The target is a bacterial four-helix bundle protein. The binding site takes in a helix near its N-terminus, a central stretch of helix and loop, and its C-terminal end.

Target sequence: MNNDQKSKKFDLEERTLNFAKKIIDLVKILPKNSVNFEHISQIVRSSGSMGANYREANDALGKKDFYMRIKICRKESKETKFWLELILHNNTGLANQIEPLISEASEFIKIFSAILNKVV

Starting minibinder, 64 residues: DRIRILLLLIIIIYASDGESEKDTFRLISIAAVAVVEVERTGNEDIIIYAVAYIRRRRRRRRDD

A model of the two together, with the target as the first chain:
């Protein structure tokens, strides 16, 4: 239904999973050189870790554990954005594929920051 | 004052449903997404969509 499509943005577990999948799709089309290989290793880890830690946050044992996990999610989203910016610098011909991912990583940083600000 | 409206919406949702702690964590996340989307787009109808999503999600869990 159209309402389910409009509400997909609220399912952060699915949204972070889909983001990690899109990172994998980007990795598949990157030229295989030593600089890209190093960035690939880093970004696959950080984007996967962001989603995995978010799922752990939803199963937290209490508020402290939840917010600690969200801090990790924010760290991983910032790191993922950093690697995407380096990948873009080294692969400007793929800007159309990389820039939407930078935009989504920026949204994740904002979302996790908003969660942490409500604690205070 | 979009941030204040969204905070009030979050409070109403928490107060109305007798939330488990894990449901509360997910509600906080949904509210954060809504805040960020309203700030990005200026579209306050996103609040309505967030509330509808929360209510639909709670119906699914209760039916399980």
């Amino acid at each position: 239904m159209n309402n389910d499509q409009k509400s997909k943005k609220f399912d952060l577990e699915e949204r972070t999973l889909n983001f990690a999948k899109k990172i994998i799709d980007l990795v598949k089309i990157l030229p295989k050189n030593s600089v890209n290989f190093e960035h690939i290793s880093q970004i696959v880890r950080s984007s996967g870790s962001m989603g995995a830690n978010y799922r752990e946050a939803n199963d937290a044992l209490g508020k402290k554990d939840f917010y600690m996990r969200i801090k990790i999610c924010r760290k991983e989203s910032k790191e993922t954005k950093f690697w995407l910016e380096l990948i873009l610098h080294n692969n400007t011909g793929l800007a159309n594929q990389i820039e939407p991912l930078i935009s989504e990583a920026s949204e994740f940083i904002k979302i996790f920051s908003a969660i942490l600000n409500k604690v205070v | 004052d979009r941030i204040r409206i969204l905070l009030l919406l979050i409070i109403i949702i928490y107060a109305s449903d007798g939330e488990s702690e894990k449901d509360t964590f997910r509600l906080i996340s949904i509210a954060a997404v809504a805040v960020v989307e309203v700030e990005r787009t200026g579209n306050e109808d996103i609040i309505i969509y967030a509330v509808a999503y929360i209510r639909r999600r709670r119906r699914r869990r209760r039916d399980d």

The binder meets this site mainly through its second and third helices. All structures and changes in binding described here come from computation, not from experiment. Every swap is in the binder, and each trial is built on and compared with the best design so far.

## Trial 1

Q: Binder F25 rests on target A60, G62, K63 and F66, A32 on target I115, and Y53 on target S7 and F10. What do F25W, A32W and Y53L do?

A: Together they are predicted to be very harmful, and the binder cannot be placed reliably. Tryptophan may be too bulky for alanine's space, though no swap is tested alone.

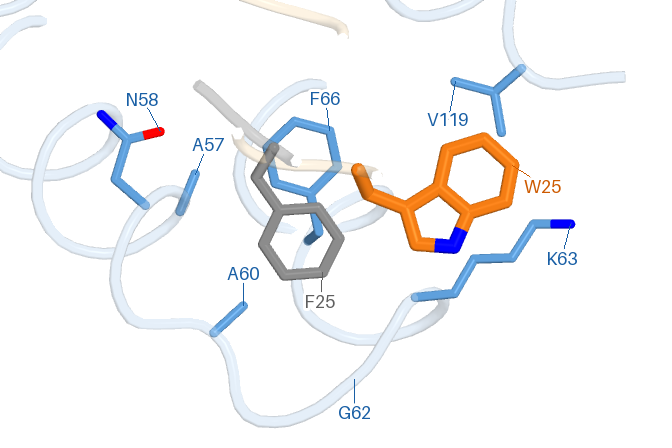
F25W near target A60, G62, K63 and F66, with the old side chain gray, the new one orange and target residues blue. Only one of the repeated predictions is pictured each time, with dashes for its possible hydrogen bonds; some don't hold up in repeat predictions, and the text doesn't count them.

## Trial 2

Q: Binder L7 touches target K118 and V36 touches target K110 and I111, while R26 and R56 form salt bridges with target E13 and D4. How do L7F, R26W, V36A and R56M fare?

A: Predicted affinity decreases sharply. F7 reaches target V120, but W26 and A36 only graze the target and M56 has no lasting contact. Binder R40 also loses its salt bridge to target E107. Thinner packing and lost charge pairs may both contribute.

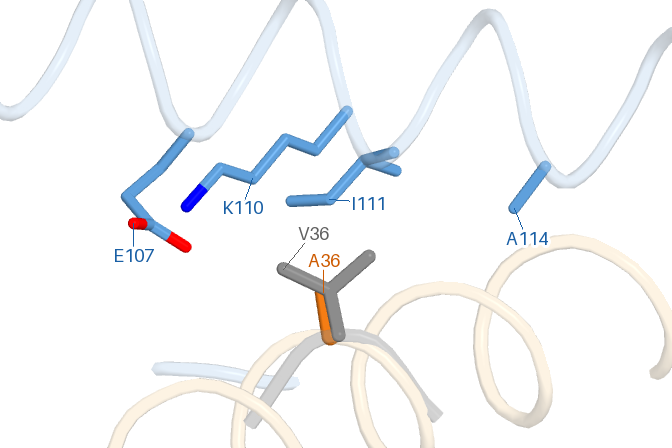
V36A near target E107, K110, I111 and A114.

## Trial 3

Q: Binder F25 lies against target F66, I30 and Y53 against target F10, and R40 pairs with target E107. What follows from F25Q, I30F, R40F and Y53A?

A: The variant comes out far behind in the prediction, with no dependable binding position. Removing two aromatic rings and a charge pair plausibly costs more than the new phenylalanines return.

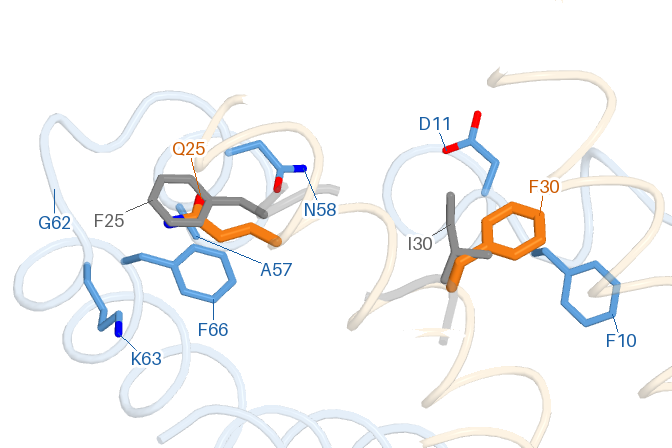
F25Q and I30F near target F10, N58 and F66.

## Trial 4

Q: Binder E21 brushes target L61, G62 and K63, V33 nestles among target K9, F10, L12 and I111, and Y49 and A50 touch target F10. What about E21V, V33N, Y49T and A50G?

A: This is a much poorer predicted binder, and its placement is uncertain. Asparagine brings a polar group to a largely greasy patch, and the smaller residues at 49 and 50 probably cover target F10 less well.

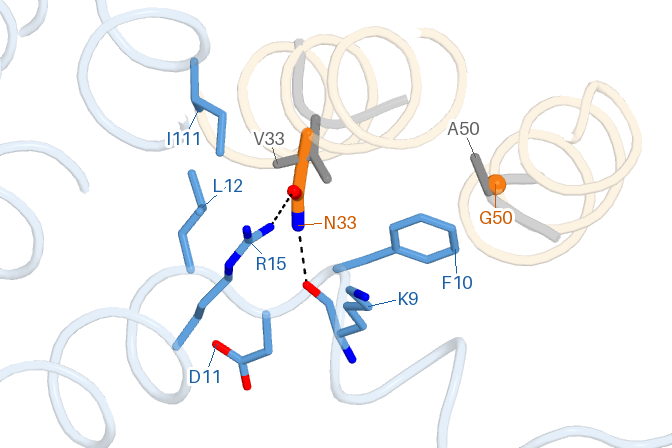
V33N and A50G near target K9, F10, L12 and I111.

## Trial 5

Q: Binder F25 contacts target F66, I28 contacts target I115, and R26 and R56 pair with target E13 and D4. What is the effect of F25Y, R26A, I28R and R56K?

A: The design is predicted to bind worse. Y25 hydrogen-bonds to the backbone of target G62 and K63, and R28 to target Y67 and the K118 backbone. However, A26 loses touch and K56 only skims target D4. The new bonds may not repay the lost charge pairs and the hydrophobic contact with target I115.

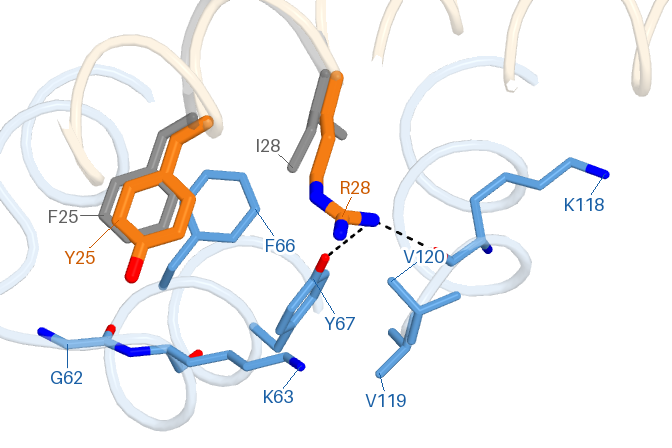
F25Y and I28R near target G62, K63, Y67 and K118.

## Trial 6

Q: Binder R26 pairs with target E13, S29 hydrogen-bonds to target Y54, V33 touches target L12 and I111, and A34 grazes target F10. How do R26E, S29Y, V33T and A34S turn out?

A: They are predicted to be strongly harmful, leaving no trustworthy model of the complex. Glutamate could repel target E13, tyrosine may not fit where serine sat, and threonine makes a hydrophobic contact more polar.

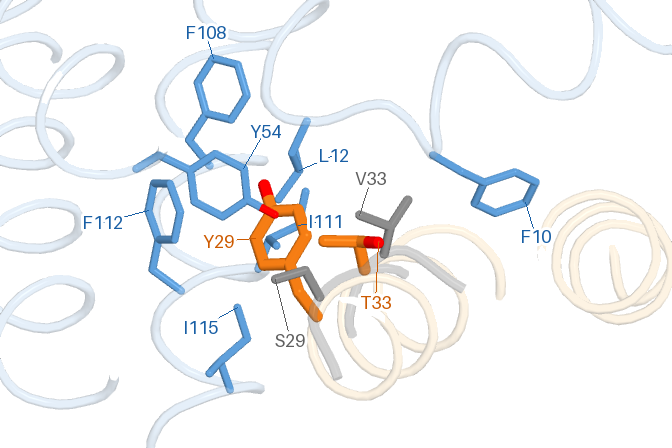
S29Y and V33T, laid onto the earlier design's pose, near target L12, Y54, I111 and I115.

## Trial 7

Q: Binder K22 leans on target D59, F25 on target A60, G62, K63 and F66, and Y49 on target K6 and F10. What happens with K22R, F25H and Y49E?

A: The set is predicted to be harmless, with no clear gain, and is not kept. R22 forms a salt bridge with target D59, and H25 touches target N58 and F66. E49 still contacts target F10 and pairs with target K9, which binder E37 gives up. Gains and losses may simply cancel.

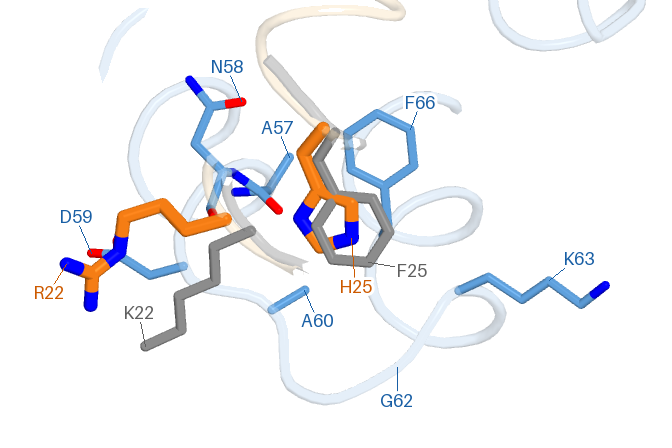
F25H and K22R near target N58, D59 and F66.

## Trial 8

Q: Binder L7 touches target K118, I28 and A32 share target I115, and I46 meets target F10. Where do L7F, I28L, A32L and I46K lead?

A: Predicted affinity decreases steeply, and the binder finds no convincing position. Leucine at 32 may crowd target I115, while lysine puts a charge beside the ring of target F10.

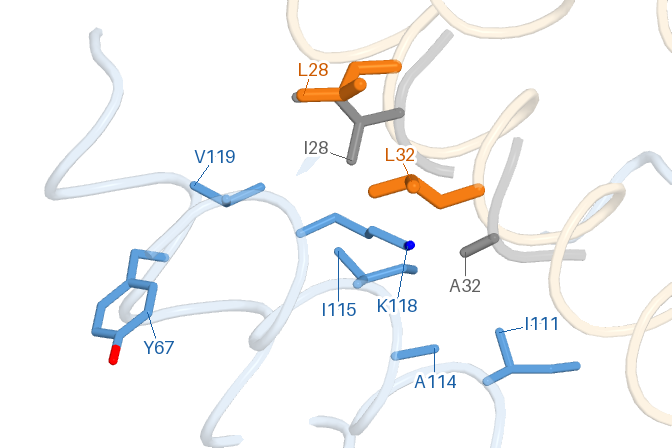
A32L and I28L near target Y67, A114 and I115.

## Trial 9

Q: Binder K22 touches target D59, S29 bonds to target Y54, A34 brushes target F10, and E37 pairs with target K9. What do K22E, S29D, A34E and E37N bring?

A: The variant is predicted to bind far worse, and its contacts cannot be trusted. The new acids would sit near target D59 and two aromatic rings, so repulsion and buried charge are plausible causes.

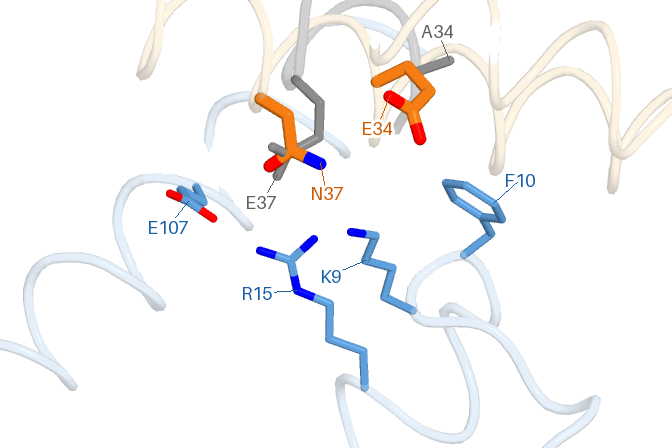
E37N and A34E near target K9, F10, R15 and E107.

## Trial 10

Q: Binder E21 skims target L61, G62 and K63, S29 bonds to target Y54, A31 has no regular partner, and Y49 touches target K6 and F10. How do E21P, S29G, A31V and Y49E compare?

A: This design comes out ahead in the prediction, and all four swaps are carried forward. V31 reaches target V120, E49 takes over target K9 from binder E37, and P21 makes no lasting contact. G29 only grazes target L12, Y54 and I115, but its small size may let the helix settle closer: binder F25 gains target N58 and I28 gains target F66. Binder R60 also pairs with target D4. No single swap can be credited.

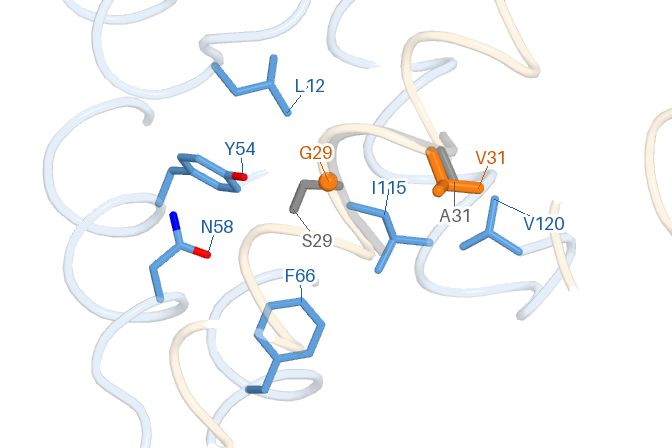
S29G and A31V near target L12, Y54, I115 and V120.

## Trial 11

Q: Binder L8 brushes target V120, K22 touches target D59, R26 pairs with target E13 and D59, and A32 meets target I115. What comes of L8Y, K22M, R26H and A32Y?

A: The combination is predicted to be very harmful and yields no reliable complex. A large ring at 32 is again a suspect, and two positive charges near target D59 disappear as well.

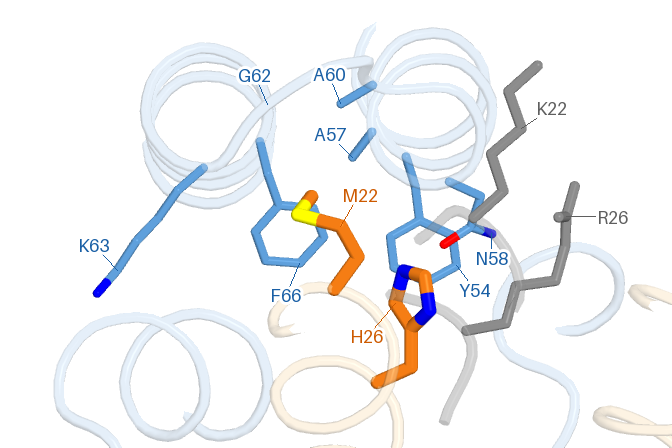
R26H and K22M near target A57, N58 and A60.

## Trial 12

Q: Binder A32 sits against target I115, V33 against target K9, F10, L12 and I111, and A50 against target F10. What is the result of A32V, V33F and A50N?

A: It is a far poorer predicted binder, with an unresolved placement. Every swap enlarges a small residue at the interface, which suggests there is little spare room.

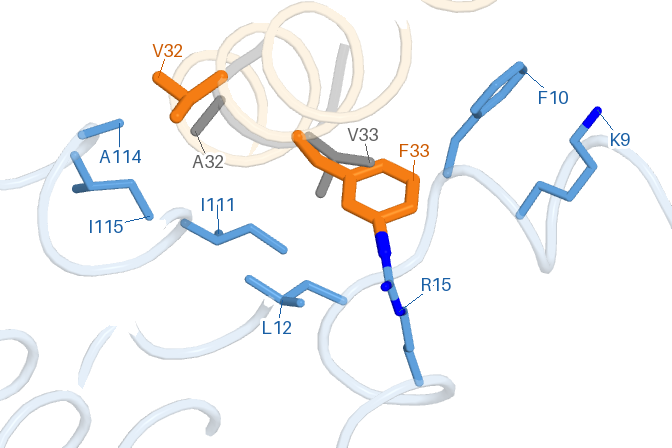
V33F and A32V near target F10, L12, I111 and I115.

## Trial 13

Q: Binder R4 grazes target V119, K22 touches target D59, and E49 pairs with target K9 beside F10. What do R4L, K22V and E49L change?

A: Predicted affinity decreases. L4 is out of contact, V22 only brushes target N58, D59 and A60, and L49 lies against target K6 and F10. Binder E37 recovers target K9, while R60 loses target D4. Charged side chains may suit 22 and 49 better than these hydrophobic ones.

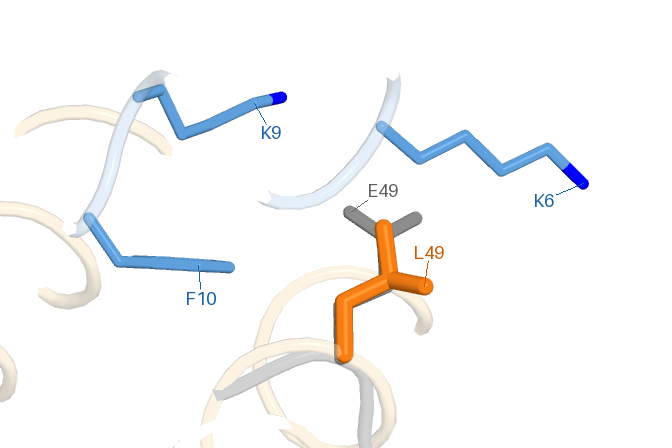
E49L near target K6, K9 and F10.

## Trial 14

Q: Binder I11 skims target V120, I28 contacts target F66 and I115, V33 contacts target K9, F10, L12 and I111, and E49 pairs with target K9. How do I11A, I28L, V33F and E49L perform?

A: They come out far behind in the prediction. A11 loses contact, L28 touches only lightly, and L49 keeps just target F10. F33 trades target I111 for R15, and binder R56 lets go of target D4 and S7. The larger ring may shift the binder from its seat.

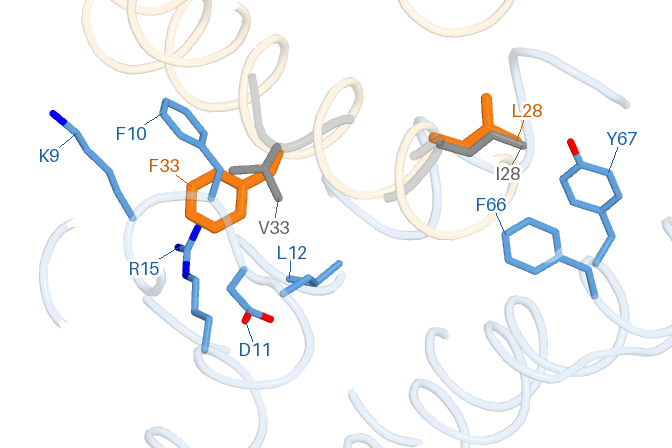
V33F and I28L near target F10, L12, R15 and F66.

## Trial 15

Q: Binder A32 touches target I115, R40 pairs with target E107, and I46 touches target F10. What happens with A32W, R40Y and I46Y?

A: The design is predicted to bind much worse, and no credible arrangement emerges. Three large rings may overfill the interface, and tyrosine cannot replace the salt bridge.

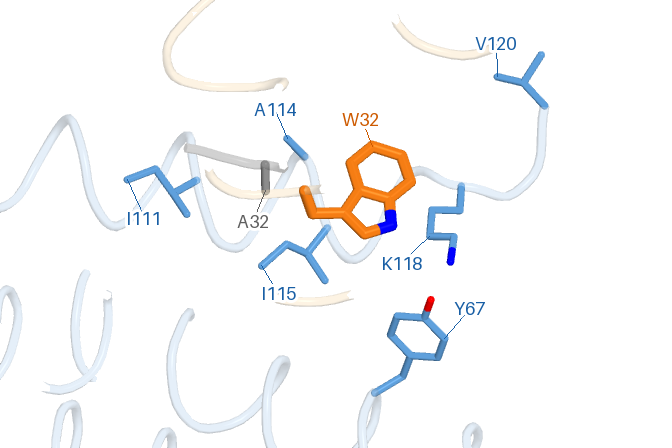
A32W near target I111, A114, I115 and K118.

## Trial 16

Q: Binder V31 meets target V120, A32 meets target I115, Y53 meets target S7 and F10, and R60 pairs with target D4. What about V31A, A32E, Y53W and R60L?

A: Predicted affinity decreases greatly. W53 adds target D11 and a hydrogen bond to the target S7 backbone, but A31 and L60 lose contact, and binder R56 loses target D4. E32 lies against target A114 and I115, probably a costly place for a charge.

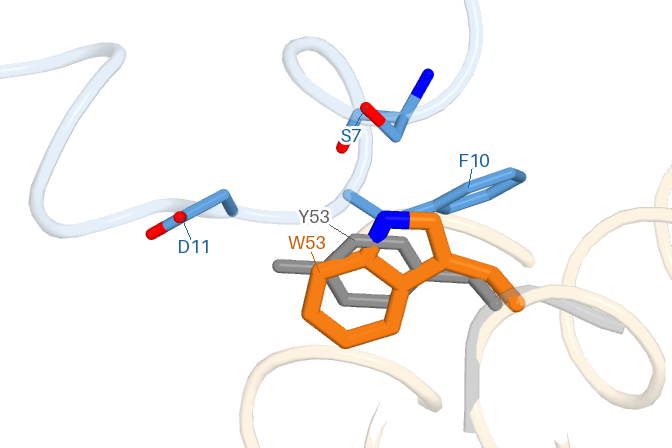
Y53W near target S7, F10 and D11.

## Trial 17

Q: Binder F25 contacts target N58, A60, G62, K63 and F66, R26 pairs with target E13 and D59, and V35 touches target V120. How do F25H, R26V and V35L fare?

A: Together they are predicted to be helpful, and all three are carried forward. H25 hydrogen-bonds to the backbone of target A57 and N58 while keeping target F66. V26 rests on target N58, and L35 on target V120. The salt bridges from 26 vanish, as do those to target D4, so backbone bonding and packing may outweigh them. F25H brought no clear gain among the swaps of trial 7, so context may matter.

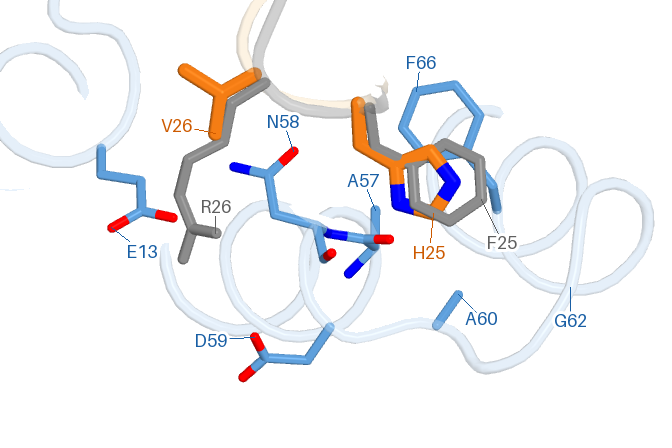
F25H and R26V near target A57, N58, A60 and F66.

## Trial 18

Q: Binder E37 sits near the like charge of target E107, E49 pairs with target K9, and Y53 touches target S7, F10 and D11. What do E37D, E49W and Y53W do?

A: The variant is a much poorer predicted binder and cannot be positioned with confidence. Two tryptophans may crowd target F10, and the charge pair at 49 is removed.

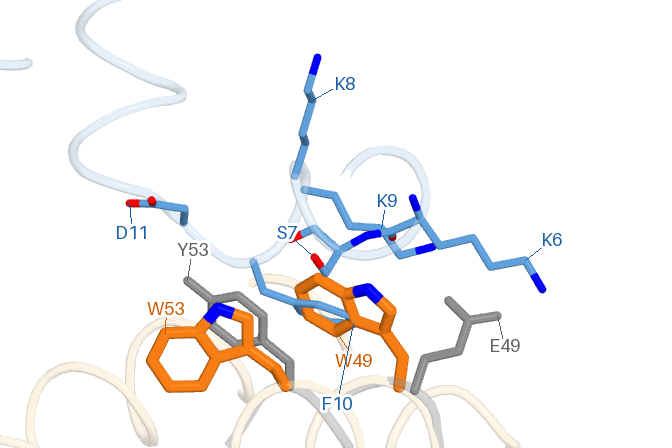
E49W and Y53W, laid onto the earlier design's pose, near target S7, K9, F10 and D11.

## What the target wants

The best design overall comes from trial 17 and carries E21P, F25H, R26V, S29G, A31V, V35L and Y49E. It is predicted to bind far better than the start, with a confidently modelled interface.

Final sequence: DRIRILLLLIIIIYASDGESPKDTHVLIGIVAVALVEVERTGNEDIIIEAVAYIRRRRRRRRDD

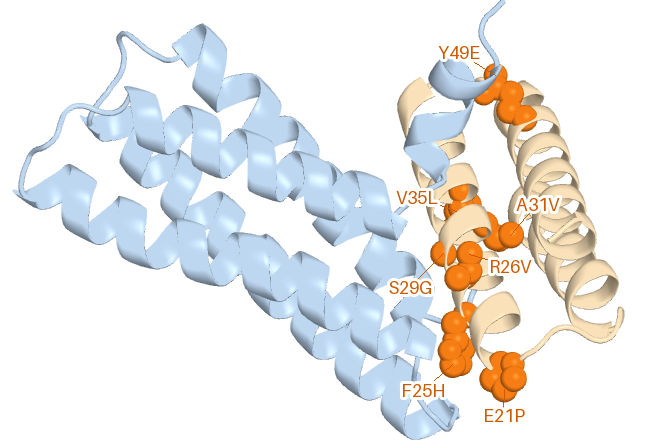
The whole final complex, with the target pale blue, the binder pale orange and side chains that differ from the start as orange spheres.

The predictions favor compact hydrophobic residues at the center, although swaps always came in groups and single-position preferences remain inferences. Binder I30, V33, I46, A50 and Y53 surround target F10. Binder I28, A32 and V36 cover target I111 and I115, and I11, V31 and L35 gather around target V120.

Around that core, the predictions favor glycine at binder 29, valine at 26, and a histidine at 25 that can bond to the target backbone. Binder K22, R40 and E49 supply opposite charges for target D59, E107 and K9, whereas salt bridges to target D4 and E13 appear dispensable.

The predictions argue against extra bulk or buried charge in the center. Every variant that replaces binder A32, V33 or Y53, or puts tyrosine or aspartate at 29, is predicted to bind far worse.